# Fitting an antibody to the strands and helix of a HicB-like antitoxin

The site on this bacterial HicB-like antitoxin domain protein posed a mixed chemical problem. Nonpolar side chains on its strands and helical surface lay among acids, bases and amides, so an antibody Fv had to cover greasy patches without leaving polar groups stranded.

Target sequence: MNYLVIIEKVGKDYSAYLPDVPGCLAKGRTKEETLKNIKLSFNVHVQVLEEDGIQLPKPKTEAKYISV

Starting Fv: VH: QVQLVQSGAEVKKPGASVKVSCKASGYTFTSYAIQWVRQAPGQGLEWMGEINLINLFIEYTENFKDRVTMTRDTSTSTVYMELSSLRSEDTAVYYCARGIPFGGSKQQTGVWGQGTLVTVSS VL: DIQMTQSPSSLSASVGDRVTITCGASENIRNFLNWYQQKPGKAPKLLIYGATKLVDGVPSRFSGSGSGTDFTLTISSLQPEDFATYYCQNIWGLYYTFGQGTKVEIK

Computed backbone of the complex, before any changes:
């Protein structure tokens, strides 16, 4: 199962989130660290949803580049 | 019952240090983060920093990074915040709060300690 | 740092009034914003997370709206127990900055 990750630079650091998993966020000093952290954040998010009895949303978001 | 219980009020002189404890219960301590927030009398909330209990990464705001130390004792499910070189303007209530590791917006971040008054006076 | 600006700083209202508090972020924080209620001598209480999501047990007269840089907390019919100070908090940036607070007082 694959979720889209959006990574953005915030100052000298990075923040990332999953559009299809509301509230799932991670931060890091590099893009590589941030991608590692978003996977760990996802696992925490799943654990929290299970504690609340809430089902994990399915992936539905895609990203495309367009030429301008 | 998910709970954060903090150590009692402290009176300190300028130049001293204070160490506030925050004991967690009712949840898996090492699966979350603990944030620290202070509030001077009559003032707003000021976020100080966070310890991530999964990877033990600590973030301090620029204003505090040279004076604040956060530590934890997993055996007692307790986080400590130590503020050194105290000034009168450090007089505040210090709160711990449960956070989501790596960030995120979830209702699980709604767990706060009762607050610890630290008074710094000559 | 992301700066959070609340408006107004204080307001007076009557029981039954609709109250609106705004919070502006200095940059786009998506929906990564919390709203808190704080009564004197008490820890803050989380009302809204993810800009719009009501915490279980919080009365439905509270609602949050907005995304990006402009956010609103609304109390549809003010009750006596709603007299408190309200804070927004950014959780997108490296530091989880709070707005300066909005004090809601009874007229």
């Amino acid at each position: 199962m694959n979720y889209l990750v959006i990574i953005e630079k915030v100052g000298k650091d990075y923040s990332a989130y999953l559009p299809d998993v509301p509230g799932c966020l991670a931060k890091g000093r590099t893009k590589e660290e941030t991608l590692k952290n978003i996977k760990l954040s996802f696992n925490v998010h799943v654990q929290v949803l299970e504690e609340d009895g809430i089902q994990l949303p399915k992936p539905k978001t895609e990203a495309k580049y367009i030429s301008v | 019952q998910v709970q954060l219980v903090q150590s009692g009020a402290e009176v300190k002189k300028p130049g001293a240090s204070v160490k506030v404890s925050c004991k967690a219960s009712g949840y898996t301590f090492t699966s979350y983060a603990i944030q620290w927030v202070r509030q001077a009398p009559g003032q707003g909330l000021e976020w100080m920093g966070e310890i991530n209990l999964i990877n033990l990464f600590i973030e301090y705001t620029e204003n505090f990074k040279d004076r604040v130390t956060m530590t934890r004792d997993t055996s007692t499910s307790t986080v400590y915040m130590e503020l050194s070189s105290l000034r009168s303007e450090d007089t505040a209530v210090y709160y711990c709060a449960r956070g989501i590791p790596f960030g995120g917006s979830k209702q699980q971040t709604g767990v706060w300690g009762q607050g610890t008054l630290v008074t710094v006076s000559s | 740092d992301i700066q959070m600006t609340q408006s107004p700083s204080s307001l007076s209202a009557s029981v039954g009034d609709r109250v609106t508090i705004t919070c502006g972020a200095s940059e786009n924080i998506r929906n990564f914003l919390n709203w808190y209620q704080q009564k004197p001598g008490k820890a803050p209480k989380l009302l809204i997370y993810g800009a719009t999501k009501l915490v279980d047990g919080v009365p439905s007269r509270f609602s949050g709206s907005g995304s990006g840089t402009d956010f609103t907390l609304t109390i549809s019919s003010l009750q006596p127990e709603d007299f408190a100070t309200y804070y927004c908090q950014n959780i997108w940036g490296l530091y989880y900055t709070f707005g300066q607070g909005t004090k809601v007082e009874i007229k």

All structures and binding effects described here were predicted by computation, and none was measured. A script chose the swaps, and each trial was compared with the best design so far, called the reference. Binder residues are marked heavy or light, and unmarked residues belong to the target. Numbering runs sequentially along each chain rather than by an antibody scheme.

## The heavy loops and light CDR1

Trial 1 made heavy F102→M in CDR-H3, where the phenyl ring lay against target A26, N37, L40 and S41. The swap was predicted to be harmless. The pose shifted, and methionine met G23 and L25, with a backbone hydrogen bond to G23. New contacts apparently offset lost ones.

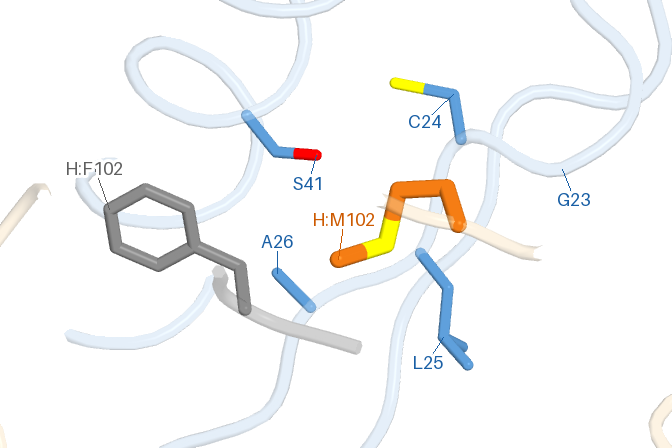
Heavy F102→M near target G23, L25 and S41, with the old binder laid onto the new pose, the old side chain gray, the new one orange and target residues blue. Each close-up shows one of several predicted models, with close polar atoms joined by dashes; the text goes by what most predictions agree on, which may be fewer bonds.

Trial 2 combined heavy S31→V + light F32→H. The CDR-H1 serine grazed V44 and Q47, while the CDR-L1 ring covered Y17, G23 and L25. The modelled interaction got weaker. No reliable pose emerged, and neither swap could be blamed alone.

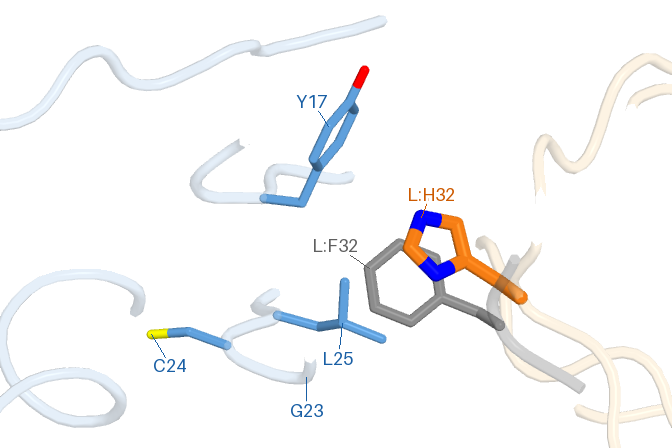
Light F32→H beside target Y17, G23 and L25.

In trial 3, heavy G104→T added a side chain where CDR-H3 only brushed G23 and L25. Predicted binding stayed level. Threonine rested on G23 and bonded to it backbone to backbone, but heavy K106 left H45, suggesting an even trade.

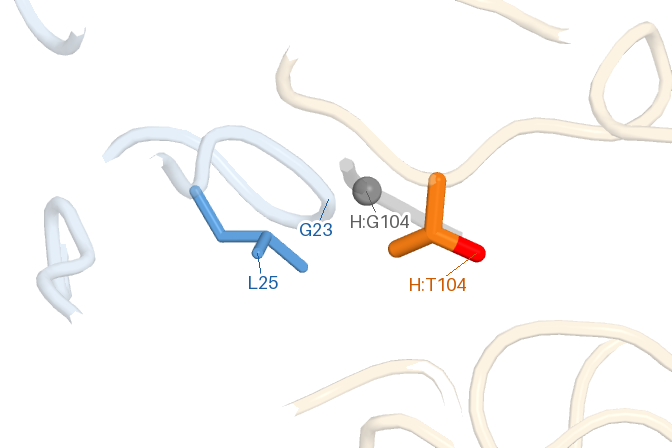
Heavy G104→T beside target G23 and L25.

Trial 4 made heavy N55→L at a CDR-H2 position in faint contact with N37. The modelled interaction held steady. Leucine settled against N37 and L40 in a shifted pose, while heavy F102 lost those same partners, which may have cancelled any gain.

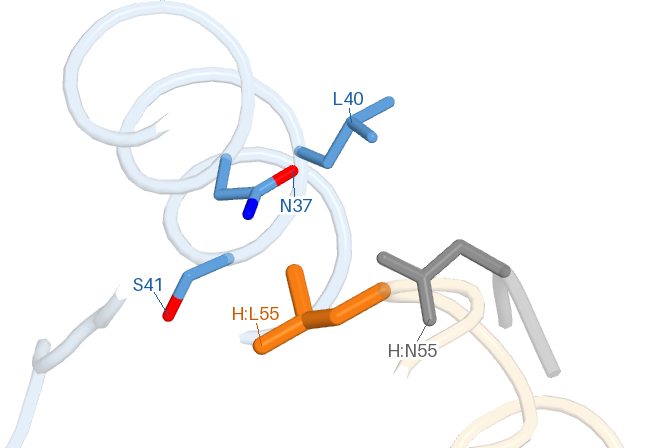
Heavy N55→L near target N37, L40 and S41, with the old binder laid onto the new pose.

Trial 5 returned to the glycine near G23 and L25 with heavy G104→H. This was predicted to be harmless. Histidine touched and hydrogen-bonded to H45, seemingly just replacing heavy K106 there, and heavy Q108 lost its bond to D52.

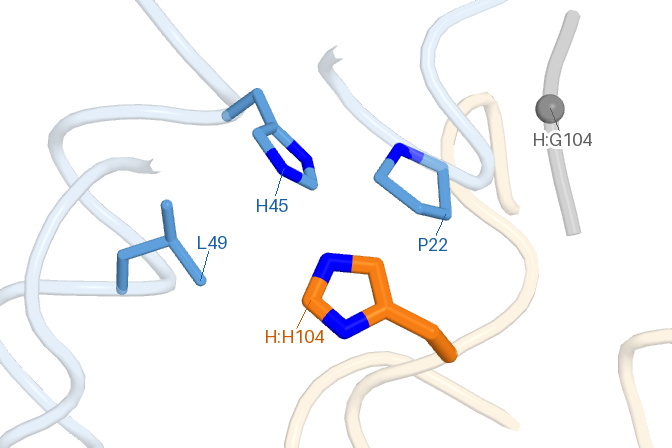
Heavy G104→H near target P22, H45 and L49, with the old binder overlaid on the new pose.

Heavy F102→Y, in trial 6, added a hydroxyl to the ring lying on A26, N37, L40 and S41. Computed binding hardly moved. In a shifted pose tyrosine kept only S41, suggesting that the original packing was dispensable.

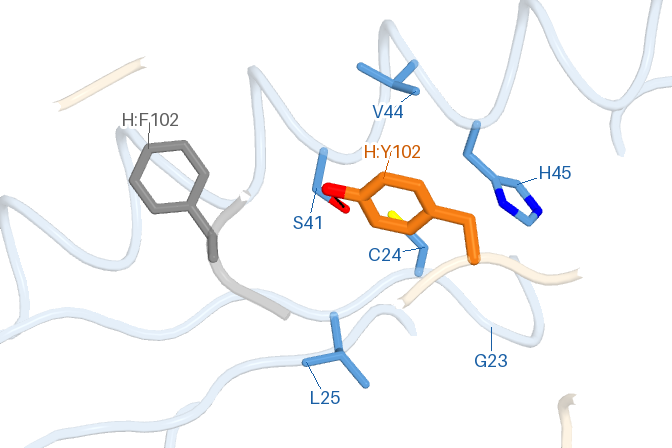
Heavy F102→Y near target G23, S41 and H45, with the old binder overlaid on the new pose.

Trial 7 removed that same ring altogether with heavy F102→G. The modelled interaction was about as strong as before. Glycine merely skimmed L25, A26 and K27, but CDR-H2 may have compensated, as heavy I54 reached L40 and heavy N55 bonded to N37.

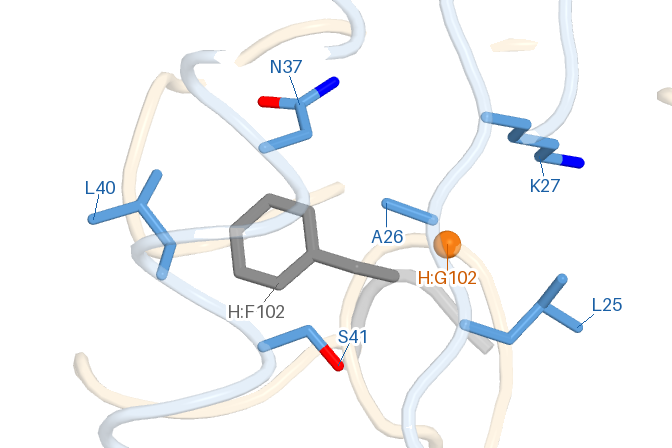
Heavy F102→G among target L25, A26, K27, N37, L40 and S41.

Trial 8 paired heavy F102→R + light F32→Y, changing the ring beside N37 and L40 and the ring over Y17 and L25. Together they were predicted to be harmful. Without a dependable pose, contacts could not explain the loss. The starting design remained the reference.

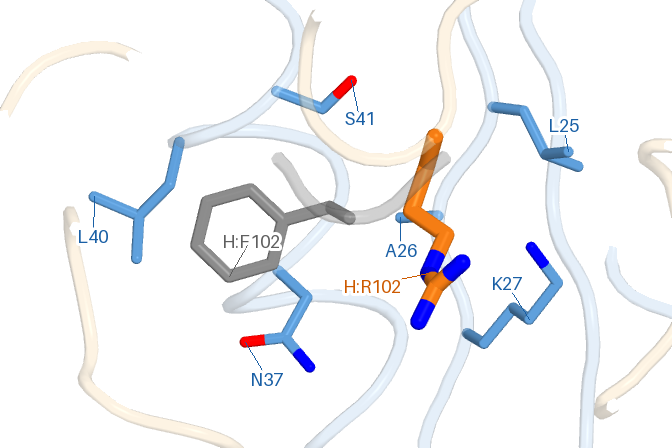
Heavy F102→R near target A26, N37, L40 and S41, with the variant laid onto the earlier pose.

## CDR-H2 and CDR-H3 along the helix

Trial 9 made heavy F57→N in CDR-H2, where the ring had only glancing contact with R29. The modelled interaction got stronger, and this design became the reference. Asparagine hydrogen-bonded to E33, although heavy Q108 lost its bond to D52. A small amide probably suited this charged edge better than a poorly packed aromatic ring.

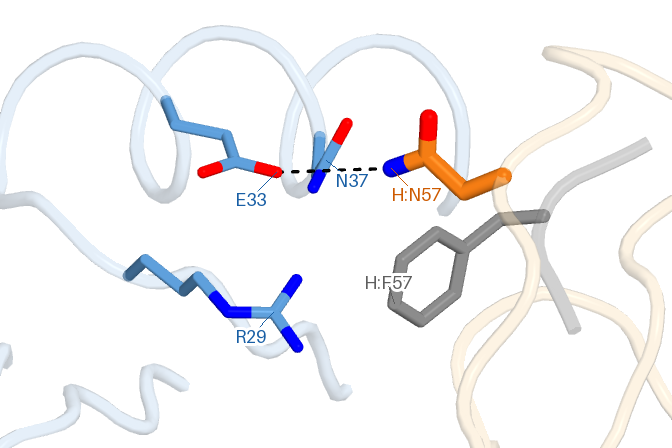
Heavy F57→N beside target R29, E33 and N37.

Trial 10 tried heavy F102→N while the ring still rested on N37, L40 and S41. Predicted binding weakened. Asparagine lay against G23 instead. Since glycine had been tolerated, albeit in the earlier reference, the cost may have come from stripping water off an amide more than from losing bulk.

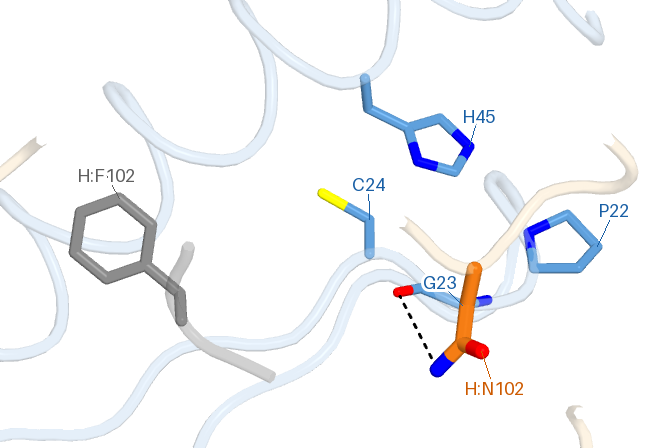
Heavy F102→N near target P22, G23 and H45, with the old binder laid onto the new pose.

In trial 11, heavy P101→F replaced a CDR-H3 proline that by then scarcely reached V44. The swap was predicted to be helpful and was carried forward. Phenylalanine packed against H45, V48 and L49, while heavy S105 and the heavy K106 backbone gained hydrogen bonds to D52. Covering this largely nonpolar patch was the likely benefit, though removing proline may also have freed the loop.

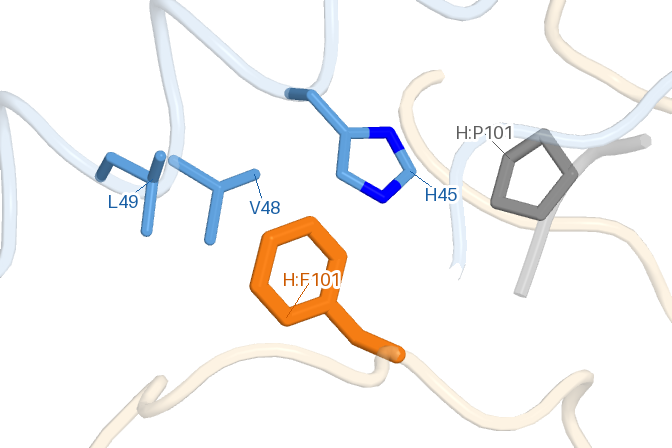
Heavy P101→F near target H45, V48 and L49, with the old binder laid onto the new pose.

Trial 12 lengthened the amide bonded to E33 with heavy N57→Q. The modelled interaction was essentially unchanged, so asparagine stayed. Glutamine bonded to both E33 and N37, but ordering a longer side chain may have used up the gain.

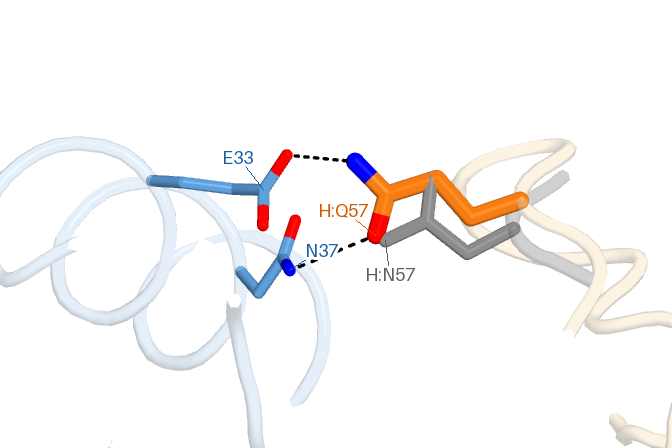
Heavy N57→Q beside target E33 and N37.

Trial 13 made heavy N55→M, where asparagine now both touched N37 and hydrogen-bonded to it. The modelled interaction got much weaker. Methionine kept the packing without the bond, and the bonds from heavy N57 to E33 and heavy K106 to D52 also vanished. The longer side chain probably disrupted a polar network that had not yet formed when leucine was tolerated here.

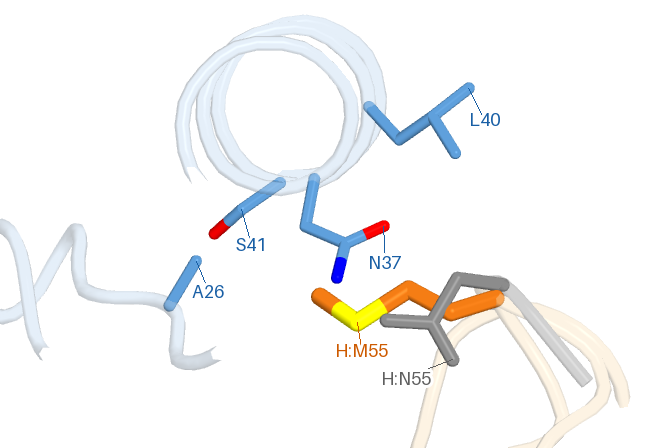
Heavy N55→M among target A26, N37, L40 and S41.

Trial 14 gave the same partner of N37 a negative charge through heavy N55→D. This was predicted to be harmful. Aspartate still touched N37 but lost the hydrogen bond, and light Y96 no longer packed against K27. With shape nearly preserved, the missing donor or the added charge near E33 was a plausible cause.

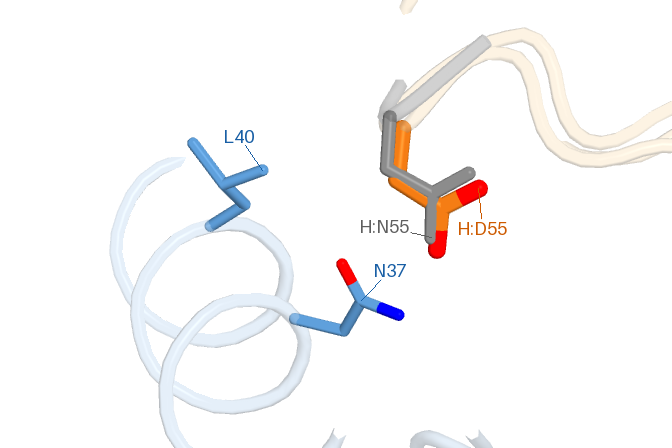
Heavy N55→D beside target N37 and L40.

## The target's loop and strands

Trial 15 made heavy F102→W, at a ring that in the current reference lay on loop residue G23. Modelled binding strengthened, and tryptophan joined the reference. The indole spanned P22 and G23, and heavy T28 gained a bond to E51, although heavy N55 and heavy K106 lost theirs to N37 and D52. The broader ring probably covered the proline and the exposed backbone more fully.

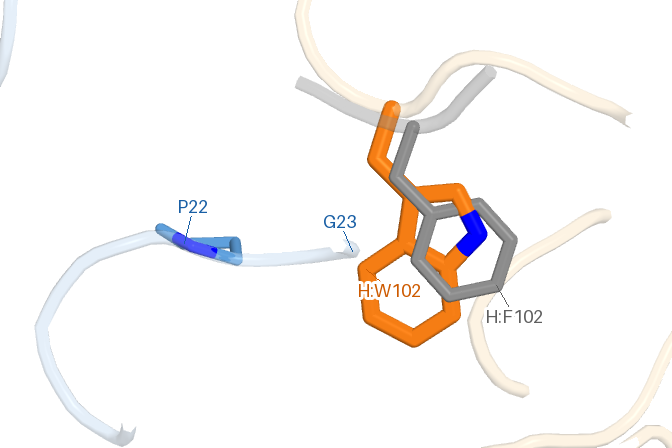
Heavy F102→W beside target P22 and G23.

Light W92→M, in trial 16, replaced a CDR-L3 tryptophan that lay across E8, V10, S15 and Y17 and made a backbone hydrogen bond with S15. The swap was predicted to be harmless but was not kept. Methionine lost Y17 and the bond, yet the light G93 backbone took over bonding to S15, perhaps making up the difference.

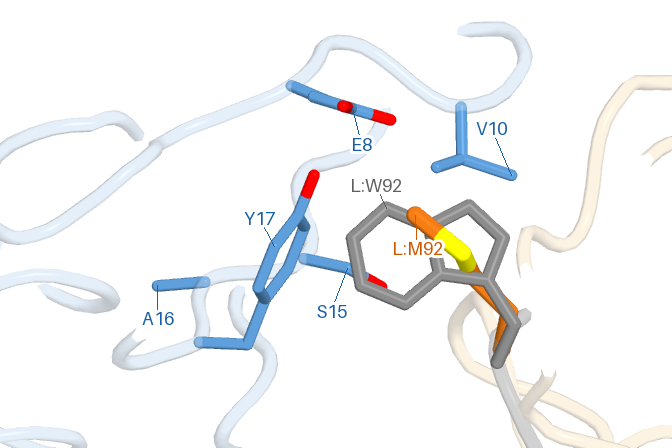
Light W92→M among target E8, V10, S15 and Y17.

Trial 17 combined heavy F101→L + light F32→I. The heavy ring had covered H45, V48 and L49, and the light ring Y17 and L25. The modelled interaction became far weaker. Leucine lost L49, isoleucine lost Y17, and heavy T28 let go of E51, though CDR-H3 gained backbone bonds to H45 and D52. The smaller aliphatic groups probably lacked the rings' reach, but their separate costs were not resolved.

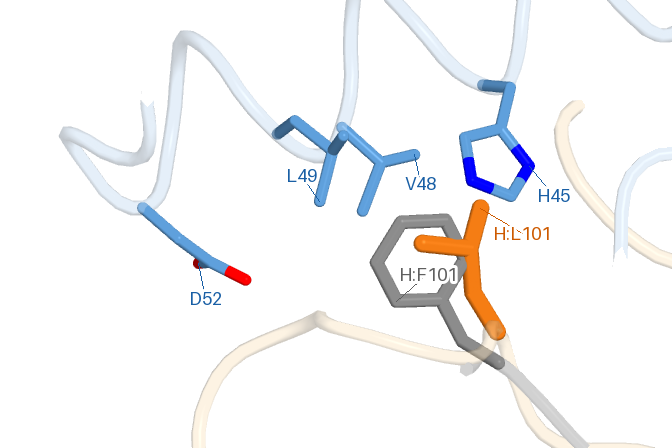
Heavy F101→L beside target H45, V48, L49 and D52.

Trial 18 combined light R30→H + light G93→A. The CDR-L1 arginine formed a salt bridge with E8 and both touched and bonded to Y17, while the CDR-L3 glycine grazed V10, S15 and K27. The pair was predicted to be helpful and was kept. Histidine hydrogen-bonded to E8 and lay against E8 and Y17, whereas alanine stayed as peripheral as glycine. Closer packing by histidine or loop stiffening by alanine could have contributed, but neither was tested alone.

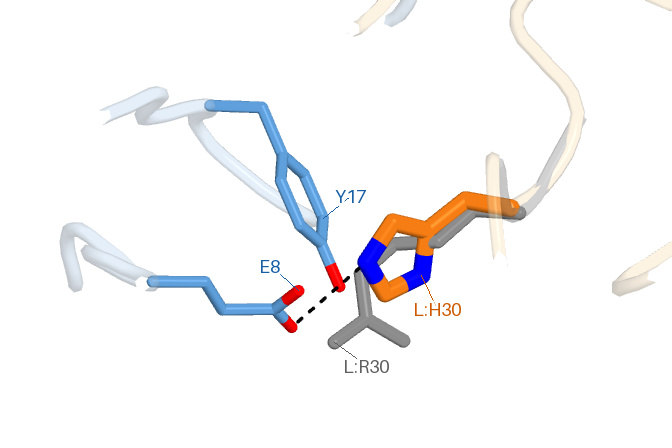
Light R30→H beside target E8 and Y17.

## The interface as a whole

The best design carried heavy F57→N + heavy P101→F + heavy F102→W + light R30→H + light G93→A. Its interface was confidently predicted, and its modelled interaction was far stronger than that of the starting Fv.

Final Fv: VH: QVQLVQSGAEVKKPGASVKVSCKASGYTFTSYAIQWVRQAPGQGLEWMGEINLINLNIEYTENFKDRVTMTRDTSTSTVYMELSSLRSEDTAVYYCARGIFWGGSKQQTGVWGQGTLVTVSS VL: DIQMTQSPSSLSASVGDRVTITCGASENIHNFLNWYQQKPGKAPKLLIYGATKLVDGVPSRFSGSGSGTDFTLTISSLQPEDFATYYCQNIWALYYTFGQGTKVEIK

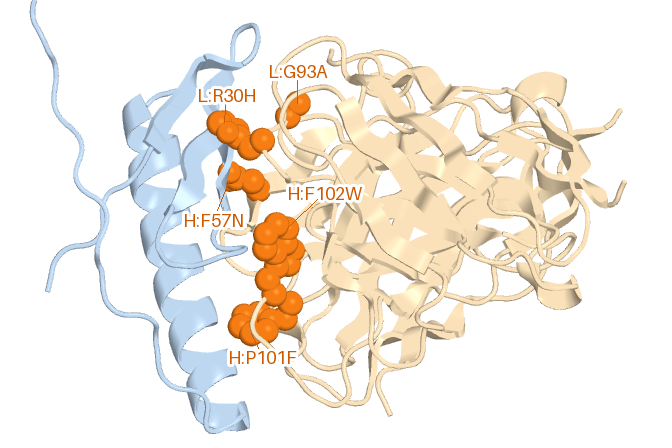
The final complex, with the target pale blue, the binder pale orange and side chains that differ from the start as orange spheres.

The predictions favored aromatic coverage of the helix, loop and strands. Heavy F101 covered H45, V48 and L49, and with it in place, heavy 102 preferred a broad indole over P22 and G23. Light F32 and light W92 covered the strands around Y17 and L25, although methionine could stand in at light 92. Light H30, beside E8, was favored together with light A93.

At the polar end of the helix, the predictions favored neutral amides: asparagine or glutamine at heavy 57 for E33, and asparagine at heavy 55 beside N37. They argued against methionine or aspartate at heavy 55, asparagine at heavy 102, and shrinking heavy F101 and light F32 together. Every trial that altered light F32 weakened predicted binding, so keeping that ring was the cautious choice, although it was never changed alone.